Q: The target is a tail fiber protein, or possibly one domain of it: MAMQFNQSRGVIMQGMQAWDENGNIVVDIGDFSTRFVGRYRVHIPNGGNNVFTYIPGINSTNSFAAIMWTEGSLQNSINTEYAAITTDNGFKVMYLPGDRSGEINIDVEVYSFF

The starting antibody Fv is: VH: QVQLQQSGAELVKPGASVKLSCKASGYTLDSYYTYWVKQRPGQGLEWIGEINNNDDGTNFNEKFKSKATLTVDKSSSTAYMQLSSLTSEDSAVYYCTRTDEKIYWGQGTLVTVSA VL: DIQMTQSPASLSVSVGETVTITCRASENIERFLAWYQQKQGKSPQLLVYATSTLADGVPSRFSGSGSGTQYSLKINSLQSEDFGSYYCQHTGQLPYTFGGGTKLEIK

Here is the predicted structure of the unmutated complex.
């Protein structure tokens, strides 16, 4: 969406913005307090299944975590074996089938809205 | 419930090193952080640094980066902080924490540096 | 590093009064601001995080507010157990520096 009604504009940078055909901003979600907190490389060790990352001030209702990359995965594939969730004081990455054979890195981005 | 027991008070000479311990007992999680806080007598709190027990990764307040060394012994559930090249400015109570979904505090260890 | 300037350094007040403690950051900390309470001889305890979220078990007479570089902790109807020292701490980026503290004493 980028566009005024004529689609001549609109690369969304940091949040979401949309412009009308006169260049006026008609949608601006960046001011609704969604903020990039950071990108974290989470290491799951051999035999592990649950790794906590400390971020003071976040919790499950004021922030969210999203997996951005799973080591060894293709760009456009979704790996359903992993989940990232925010908790009090940080976030956890979980390998859902159980204890993982071998180690792996998972990249997670965290966003807050407080 | 996790309880943190810190090592006893230390009386040391300038220029020496000291290694403080912070042992967790009770239920313990597989993945957590330990961070340390300095409080000089009658003064405020200073955040020293943290260590992640999962990969031993550390982050420091730059003020303490050359002063403090952080380690964790997973088998004994004990975190350590070594303070080097002690001066009178290092005389303080040092608190440890153990942090995951909850934050647990130790009782503090008094370090006194006296010539 | 982000510097935290806390005021006042001390207050002498009576039970039942309302108290406001302020904290100013040297740059925008995006509401990553915590408040700690420390009673004499005890370890610090978290009261408030994310500017206004009360930690578990903290009475509703405590409230936090602020944005940008200016933050406050308010204690309504002060109780005898509220005396002690209060510290703000920013938590938006490393290192997580504390304010200088406010000692709250009974008048």
């Amino acid at each position: 969406m980028a566009m005024q009604f004529n689609q001549s504009r609109g690369v969304i940078m940091q949040g979401m913005q949309a412009w009308d055909e006169n260049g006026n901003i008609v949608v601006d979600i960046g001011d609704f307090s969604t903020r990039f907190v950071g990108r974290y490389r989470v290491h799951i060790p051999n035999g592990g299944n649950n790794v906590f990352t400390y971020i003071p001030g976040i919790n499950s209702t004021n922030s969210f975590a999203a997996i951005m990359w799973t080591e060894g995965s293709l760009q456009n594939s979704i790996n359903t074996e992993y989940a990232a969730i925010t908790t009090d004081n940080g976030f956890k990455v979980m390998y859902l089938p159980g204890d993982r054979s071998g180690e792996i890195n998972i990249d997670v981005e965290v966003y807050s809205f407080f | 419930q996790v309880q943190l027991q810190q090592s006893g008070a230390e009386l040391v000479k300038p220029g020496a090193s000291v290694k403080l311990s912070c042992k967790a007992s009770g239920y313990t999680l597989d993945s957590y952080y330990t961070y340390w806080v300095k409080q000089r007598p009658g003064q405020g709190l200073e955040w020293i640094g943290e260590i992640n027990n999962n990969d031993d990764g550390t982050n420091f307040n730059e003020k303490f980066k050359s002063k403090a060394t952080l380690t964790v012994d997973k088998s004994s559930s004990t975190a350590y902080m070594q303070l080097s090249s002690l001066t009178s400015e290092d005389s303080a109570v040092y608190y440890c924490t153990r942090t995951d979904e909850k934050i647990y505090w130790g009782q503090g260890t008094l370090v006194t540096v006296s010539a | 590093d982000i510097q935290m300037t806390q005021s006042p350094a001390s207050l002498s007040v009576s039970v039942g009064e309302t108290v406001t403690i302020t904290c100013r950051a040297s740059e925008n900390i995006e509401r990553f601001l915590a408040w700690y309470q420390q009673k004499q001889g005890k370890s610090p305890q978290l009261l408030v995080y994310a500017t206004s979220t009360l930690a578990d078990g903290v009475p509703s007479r405590f409230s936090g507010s602020g944005s940008g570089t200016q933050y406050s902790l308010k204690i309504n109807s002060l109780q005898s157990e509220d005396f002690g020292s209060y510290y703000c701490q920013h938590t938006g980026q490393l290192p997580y520096t504390f304010g200088g503290g406010t000692k709250l004493e009974i008048k």

A: Every structure and outcome here comes from computational prediction, and none has been confirmed by experiment.

Q: What does the substitution H:T34S do?

A: It is predicted to bind better and becomes the incumbent. Position 34, numbered sequentially along the heavy chain, lies in CDR-H1 and makes no lasting target contact as either residue. Elsewhere, L:Y49 now rests against the target's N59. Losing a methyl group may let the loop settle differently, but the contacts do not establish why it helps.

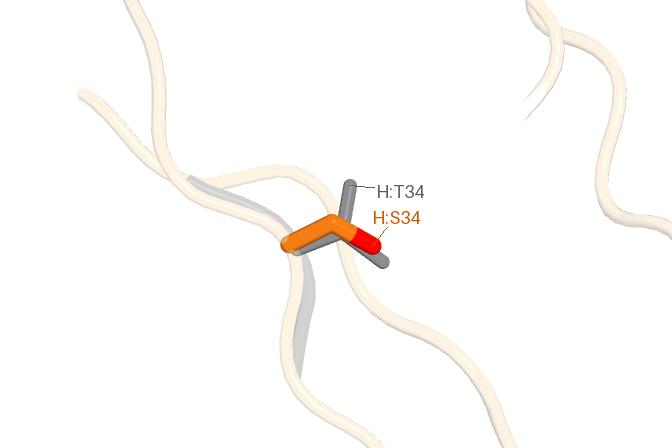
H:T34S, with no target residue near enough to draw; close-ups show old side chains in gray, new ones in orange and target residues in blue. Each close-up shows one of several predicted models, with close polar atoms joined by dashes; a bond that most other predictions lack is treated as absent in the text.

Q: And L:Y96D, in CDR-L3?

A: That is a large predicted loss. The tyrosine lies against the target's P56, whereas with aspartate the model cannot place the antibody reliably. Aromatic rings pair well with proline, and a short, charged group is probably a poor replacement.

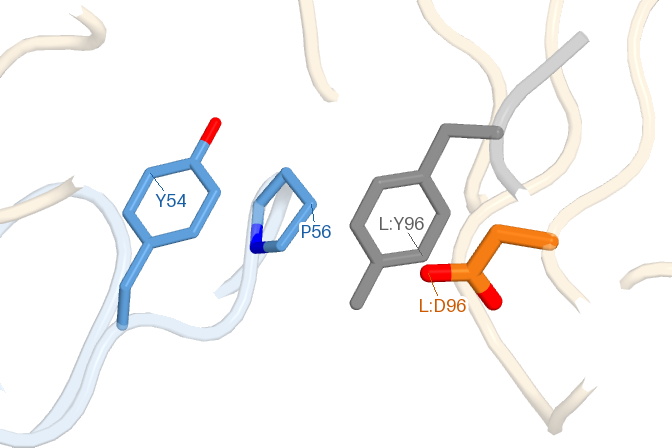
L:Y96D beside the target's Y54 and P56.

Q: How does H:S31P fare in CDR-H1?

A: It scores far below the incumbent. Serine sits against the target's V51 and F52 and hydrogen-bonds to the F52 backbone. Proline has no hydrogen bond donor and restricts the loop, which may be why no dependable complex emerges.

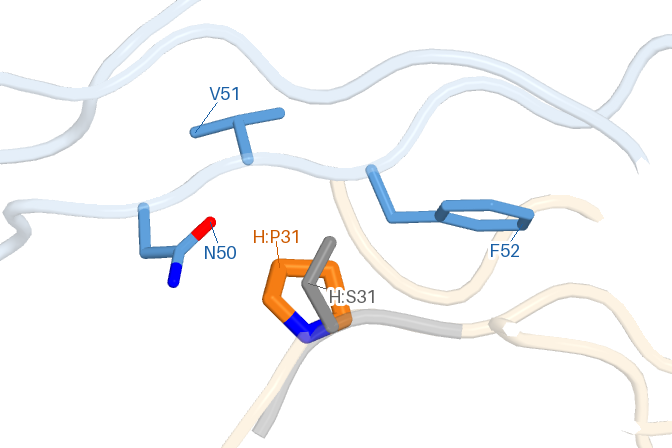
H:S31P with the target's N50, V51 and F52.

Q: What about H:Y33R, in the same loop?

A: It is much less likely to bind, by the model. The tyrosine covers the target's F52, T53 and Y54, and with arginine the binding mode becomes uncertain. This largely aromatic stretch of strand seems to suit a flat ring better than a flexible, charged chain.

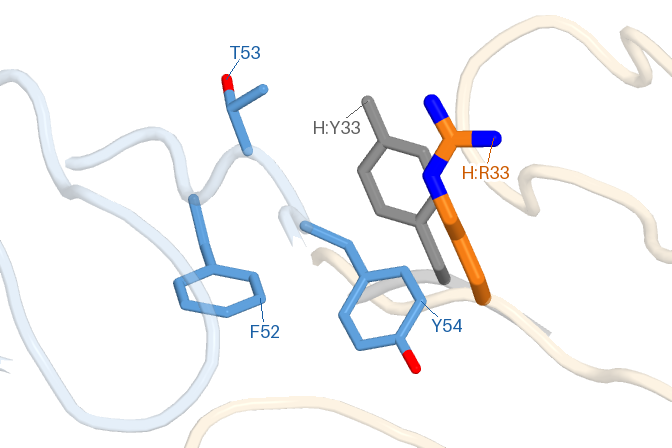
H:Y33R with the target's F52, T53 and Y54.

Q: What happens with L:Y49M, in the framework?

A: It is predicted to bind worse. Tyrosine leans on the target's G57 and N59 and hydrogen-bonds to N59, while methionine only grazes those residues and N89. H:T99 also loses contact with the target's N89. The ring and its polar tip probably both suit this loop.

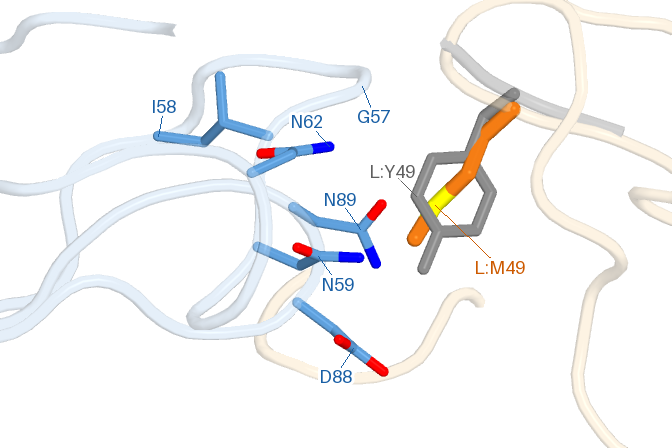
L:Y49M among the target's G57, I58, N59, N62, D88 and N89.

Q: And L:R31K, in CDR-L1?

A: It scores level with the incumbent, which stays. Lysine rests against the target's F114 just as arginine does, so arginine's particular head group appears dispensable.

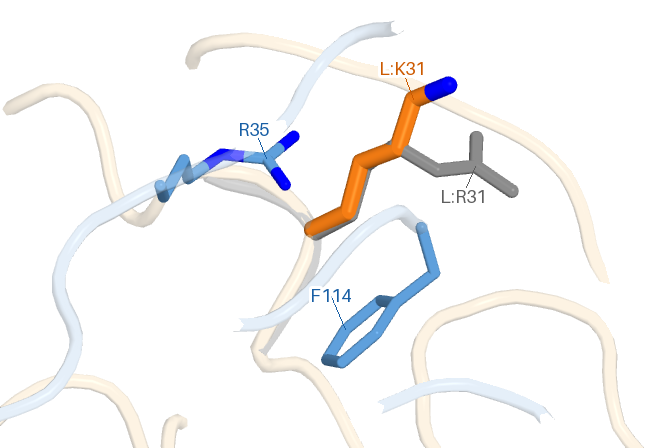
L:R31K near the target's R35 and F114.

Q: What does the neighboring L:E30D do?

A: The prediction is essentially unchanged, and it is not adopted. Both acids touch the target's R35 and form a salt bridge with it, so the shorter one still reaches. The contact between H:T99 and the target's N89 disappears at no evident cost.

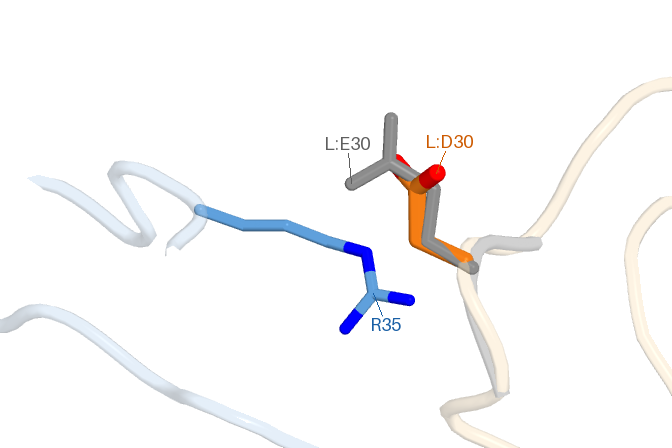
L:E30D beside the target's R35.

Q: How does H:S31D do?

A: It is predicted to bind far worse. Serine's contacts with the target's V51 and F52 give way to an unresolved binding mode. Like proline, aspartate has no hydroxyl to donate to the F52 backbone, and it also brings charge to a nonpolar spot. Together, these steps suggest a need for a small hydrogen bond donor.

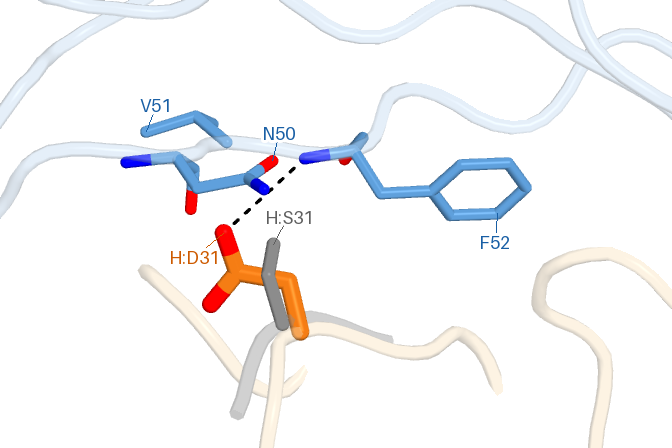
H:S31D with the target's N50, V51 and F52.

Q: What about H:D100F, in CDR-H3?

A: The model makes it a large loss. Aspartate touches the target's F52, and its backbone hydrogen-bonds to N89. Phenylalanine could keep that backbone bond in principle, yet no trustworthy complex is found. The ring may be too bulky or may reshape the loop.

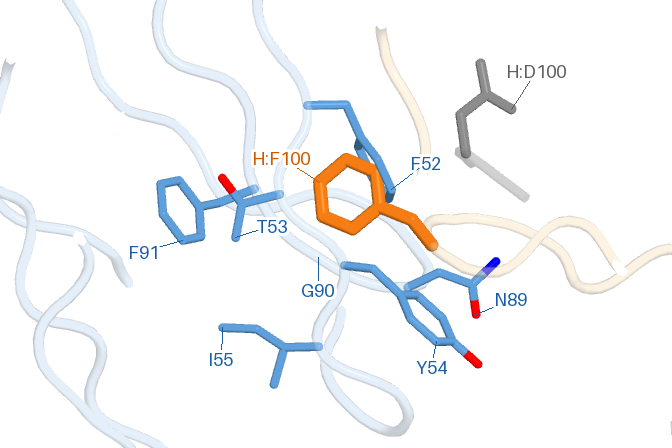
H:D100F, with the variant laid onto the earlier pose, among the target's F52, T53, Y54, I55, N89, G90 and F91.

Q: And L:F32Y, in CDR-L1?

A: It scores far below the incumbent. Phenylalanine nestles against the target's V37 and F114, while the tyrosine variant cannot be placed with confidence. The only addition is a hydroxyl, which suggests a snug, nonpolar site with no room or partner for it.

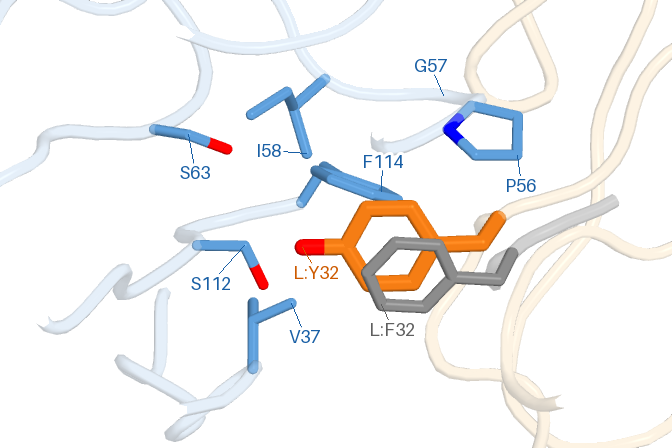
L:F32Y, with the variant laid onto the earlier pose, near the target's V37, P56, G57, I58, S63, S112 and F114.

Q: What comes of H:L29E, in CDR-H1?

A: It is a predicted gain and joins H:T34S in the incumbent. Leucine has no consistent target contact, whereas glutamate just reaches the target's K92. Attraction between opposite charges is a plausible reason, though the contact at this step is faint.

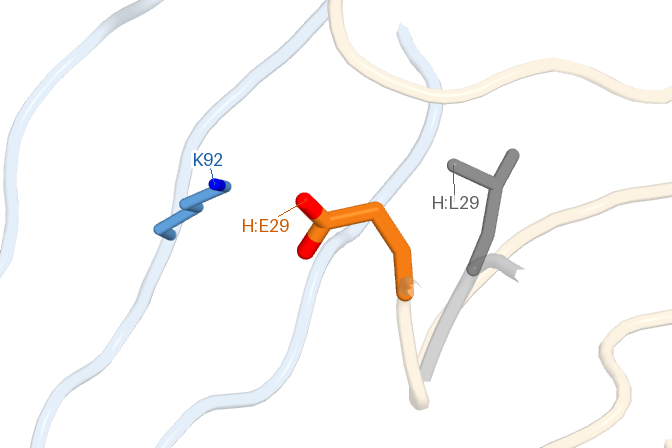
H:L29E and the target's K92.

Q: How does L:R31Q compare?

A: It scores about the same, so arginine stays. Glutamine keeps the contact with the target's F114 and adds a hydrogen bond to R35, without a net benefit. Positive charge seems unnecessary here.

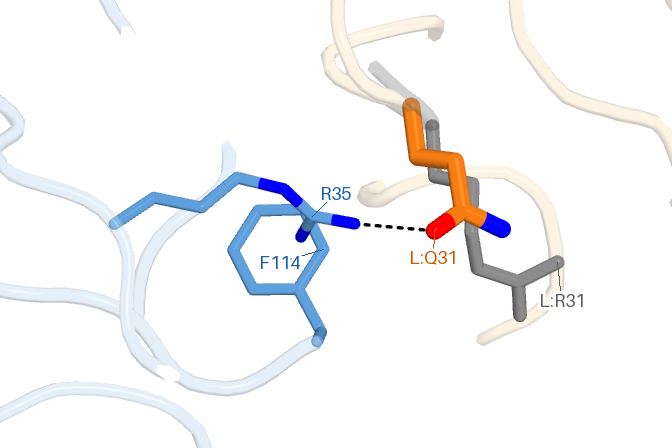
L:R31Q near the target's R35 and F114.

Q: And L:E30L?

A: The model sees no real difference, and the incumbent holds. Leucine still touches the target's R35 but cannot form glutamate's salt bridge. That ion pair apparently adds little, or nonpolar contact makes up for it.

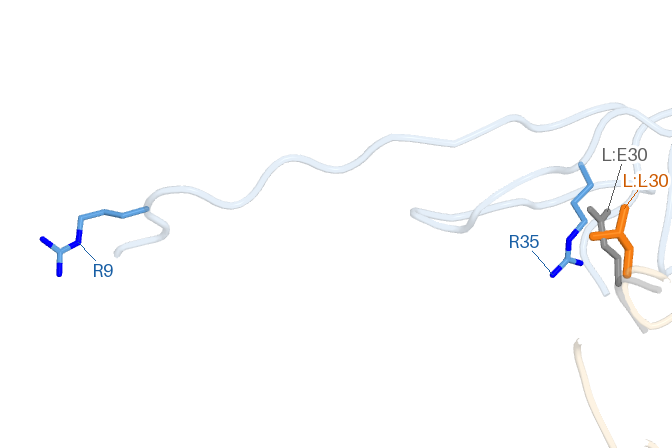
L:E30L with the target's R9 and R35.

Q: What does H:E101K do in CDR-H3?

A: It makes the antibody far less likely to bind, by the model. Glutamate touches the target's T87 and K92, forms a salt bridge with K92 and hydrogen-bonds through its backbone to N89. Lysine gives these up and puts positive charge near K92. H:D100 picks up a salt bridge to K92, but it, H:T99 and H:I103 all lose their hold on N89. Repulsion probably displaces the loop.

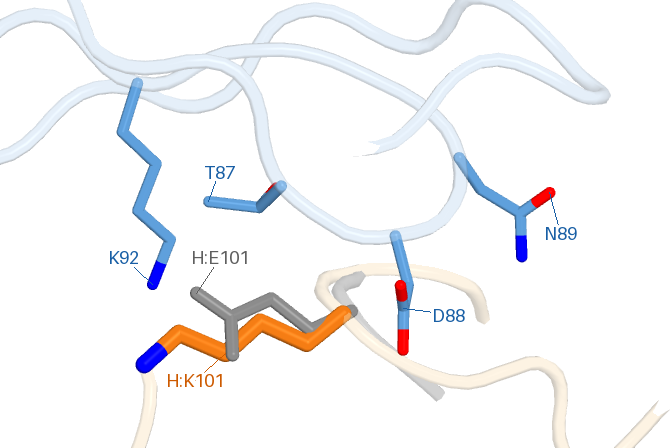
H:E101K with the target's T87, D88, N89 and K92.

Q: How does L:E30D fare now that H:L29E is present?

A: Again it is a predicted tie and is left out. Aspartate preserves both the contact and the salt bridge with the target's R35, so the acid's length seems unimportant in either background.

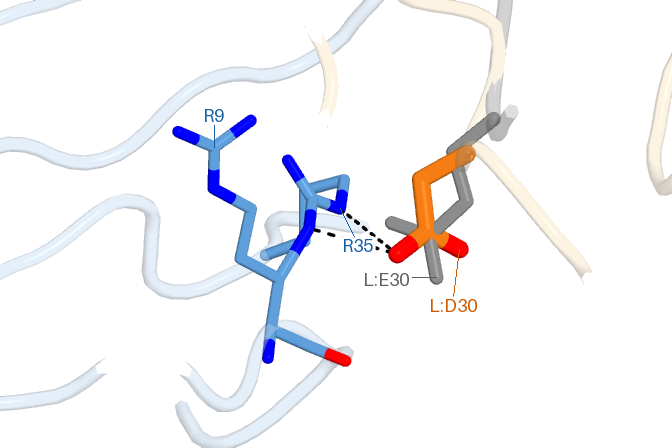
L:E30D with the target's R9 and R35.

Q: What about L:R31I?

A: It is predicted to bind worse. Isoleucine still meets the target's F114, but L:A50 loses its contact with that residue and L:E30 gains one. Since arginine, lysine and glutamine fare alike, this position may prefer a long, flexible chain with a polar end to a branched, nonpolar one.

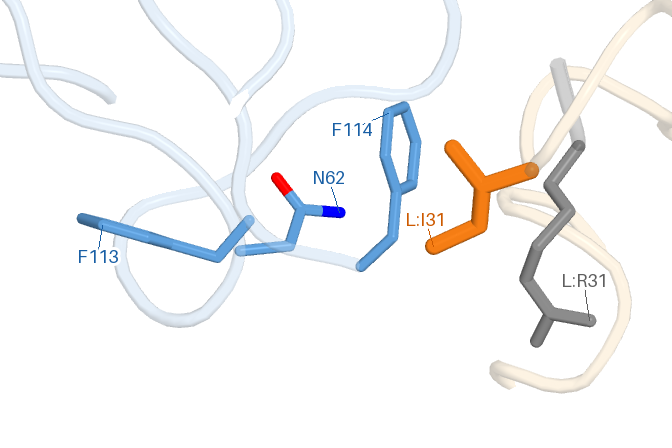
L:R31I near the target's N62, F113 and F114.

Q: And H:T99V, in CDR-H3?

A: It scores above the incumbent and is carried forward with H:T34S/H:L29E. Both residues touch the target's Y54 and N89, so the contacts alone do not explain the gain. Valine keeps threonine's shape but trades a hydroxyl for a methyl, which may sit better against the Y54 ring.

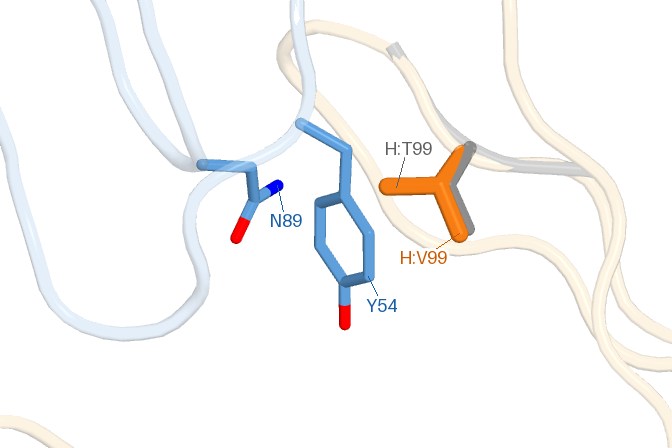
H:T99V with the target's Y54 and N89.

Q: What is the effect of H:Y35H, in CDR-H1?

A: A large predicted loss. Histidine still touches the target's Y54, as tyrosine does, but H:V99 loses contact with N89. The smaller, more polar ring may support this region less well, although these modest contact changes hardly account for the size of the drop.

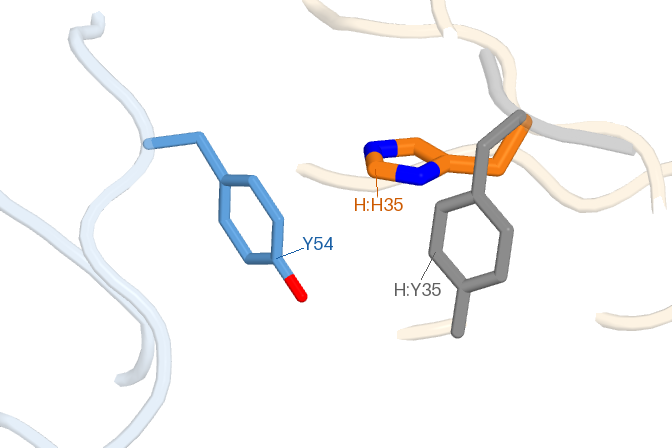
H:Y35H beside the target's Y54, with the old binder laid onto the new pose.

Q: Which design is best overall?

A: The one carrying H:L29E/H:T34S/H:T99V is predicted to bind far better than the start. Its interface is modelled with confidence, and H:E29 now forms a salt bridge with the target's K92.

Its sequence is: VH: QVQLQQSGAELVKPGASVKLSCKASGYTEDSYYSYWVKQRPGQGLEWIGEINNNDDGTNFNEKFKSKATLTVDKSSSTAYMQLSSLTSEDSAVYYCTRVDEKIYWGQGTLVTVSA VL: DIQMTQSPASLSVSVGETVTITCRASENIERFLAWYQQKQGKSPQLLVYATSTLADGVPSRFSGSGSGTQYSLKINSLQSEDFGSYYCQHTGQLPYTFGGGTKLEIK

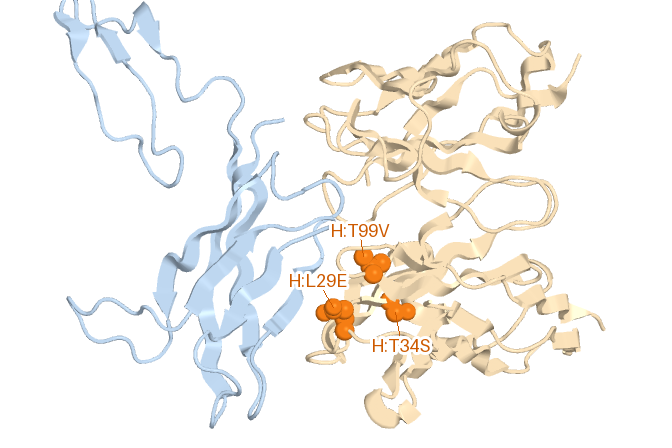
The final complex, with the target in pale blue, the binder in pale orange and side chains that differ from the start as orange spheres.

Q: What does this target want from a binder?

A: Along the target's V51 to Y54 strand, the predictions favor a small hydrogen bond donor at H:31, tyrosines at H:33 and H:35, and nonpolar valine at H:99. Around the target's K92 they favor negative charge, from H:E101 and H:E29, with CDR-H3 held against N89. Away from direct contact, serine is preferred to threonine at H:34.

On the light chain they favor aromatics: L:Y96 against the target's P56, L:Y49 against G57 and N59, and L:F32 against V37 and F114. There is more freedom at L:30, which accepts either acid or leucine, and at L:31, which accepts long polar side chains.

The predictions argue against positive charge at H:101, a bulky ring at H:100, proline or aspartate at H:31, isoleucine at L:31, and casual replacement of the interface aromatics, where even one added hydroxyl can be costly.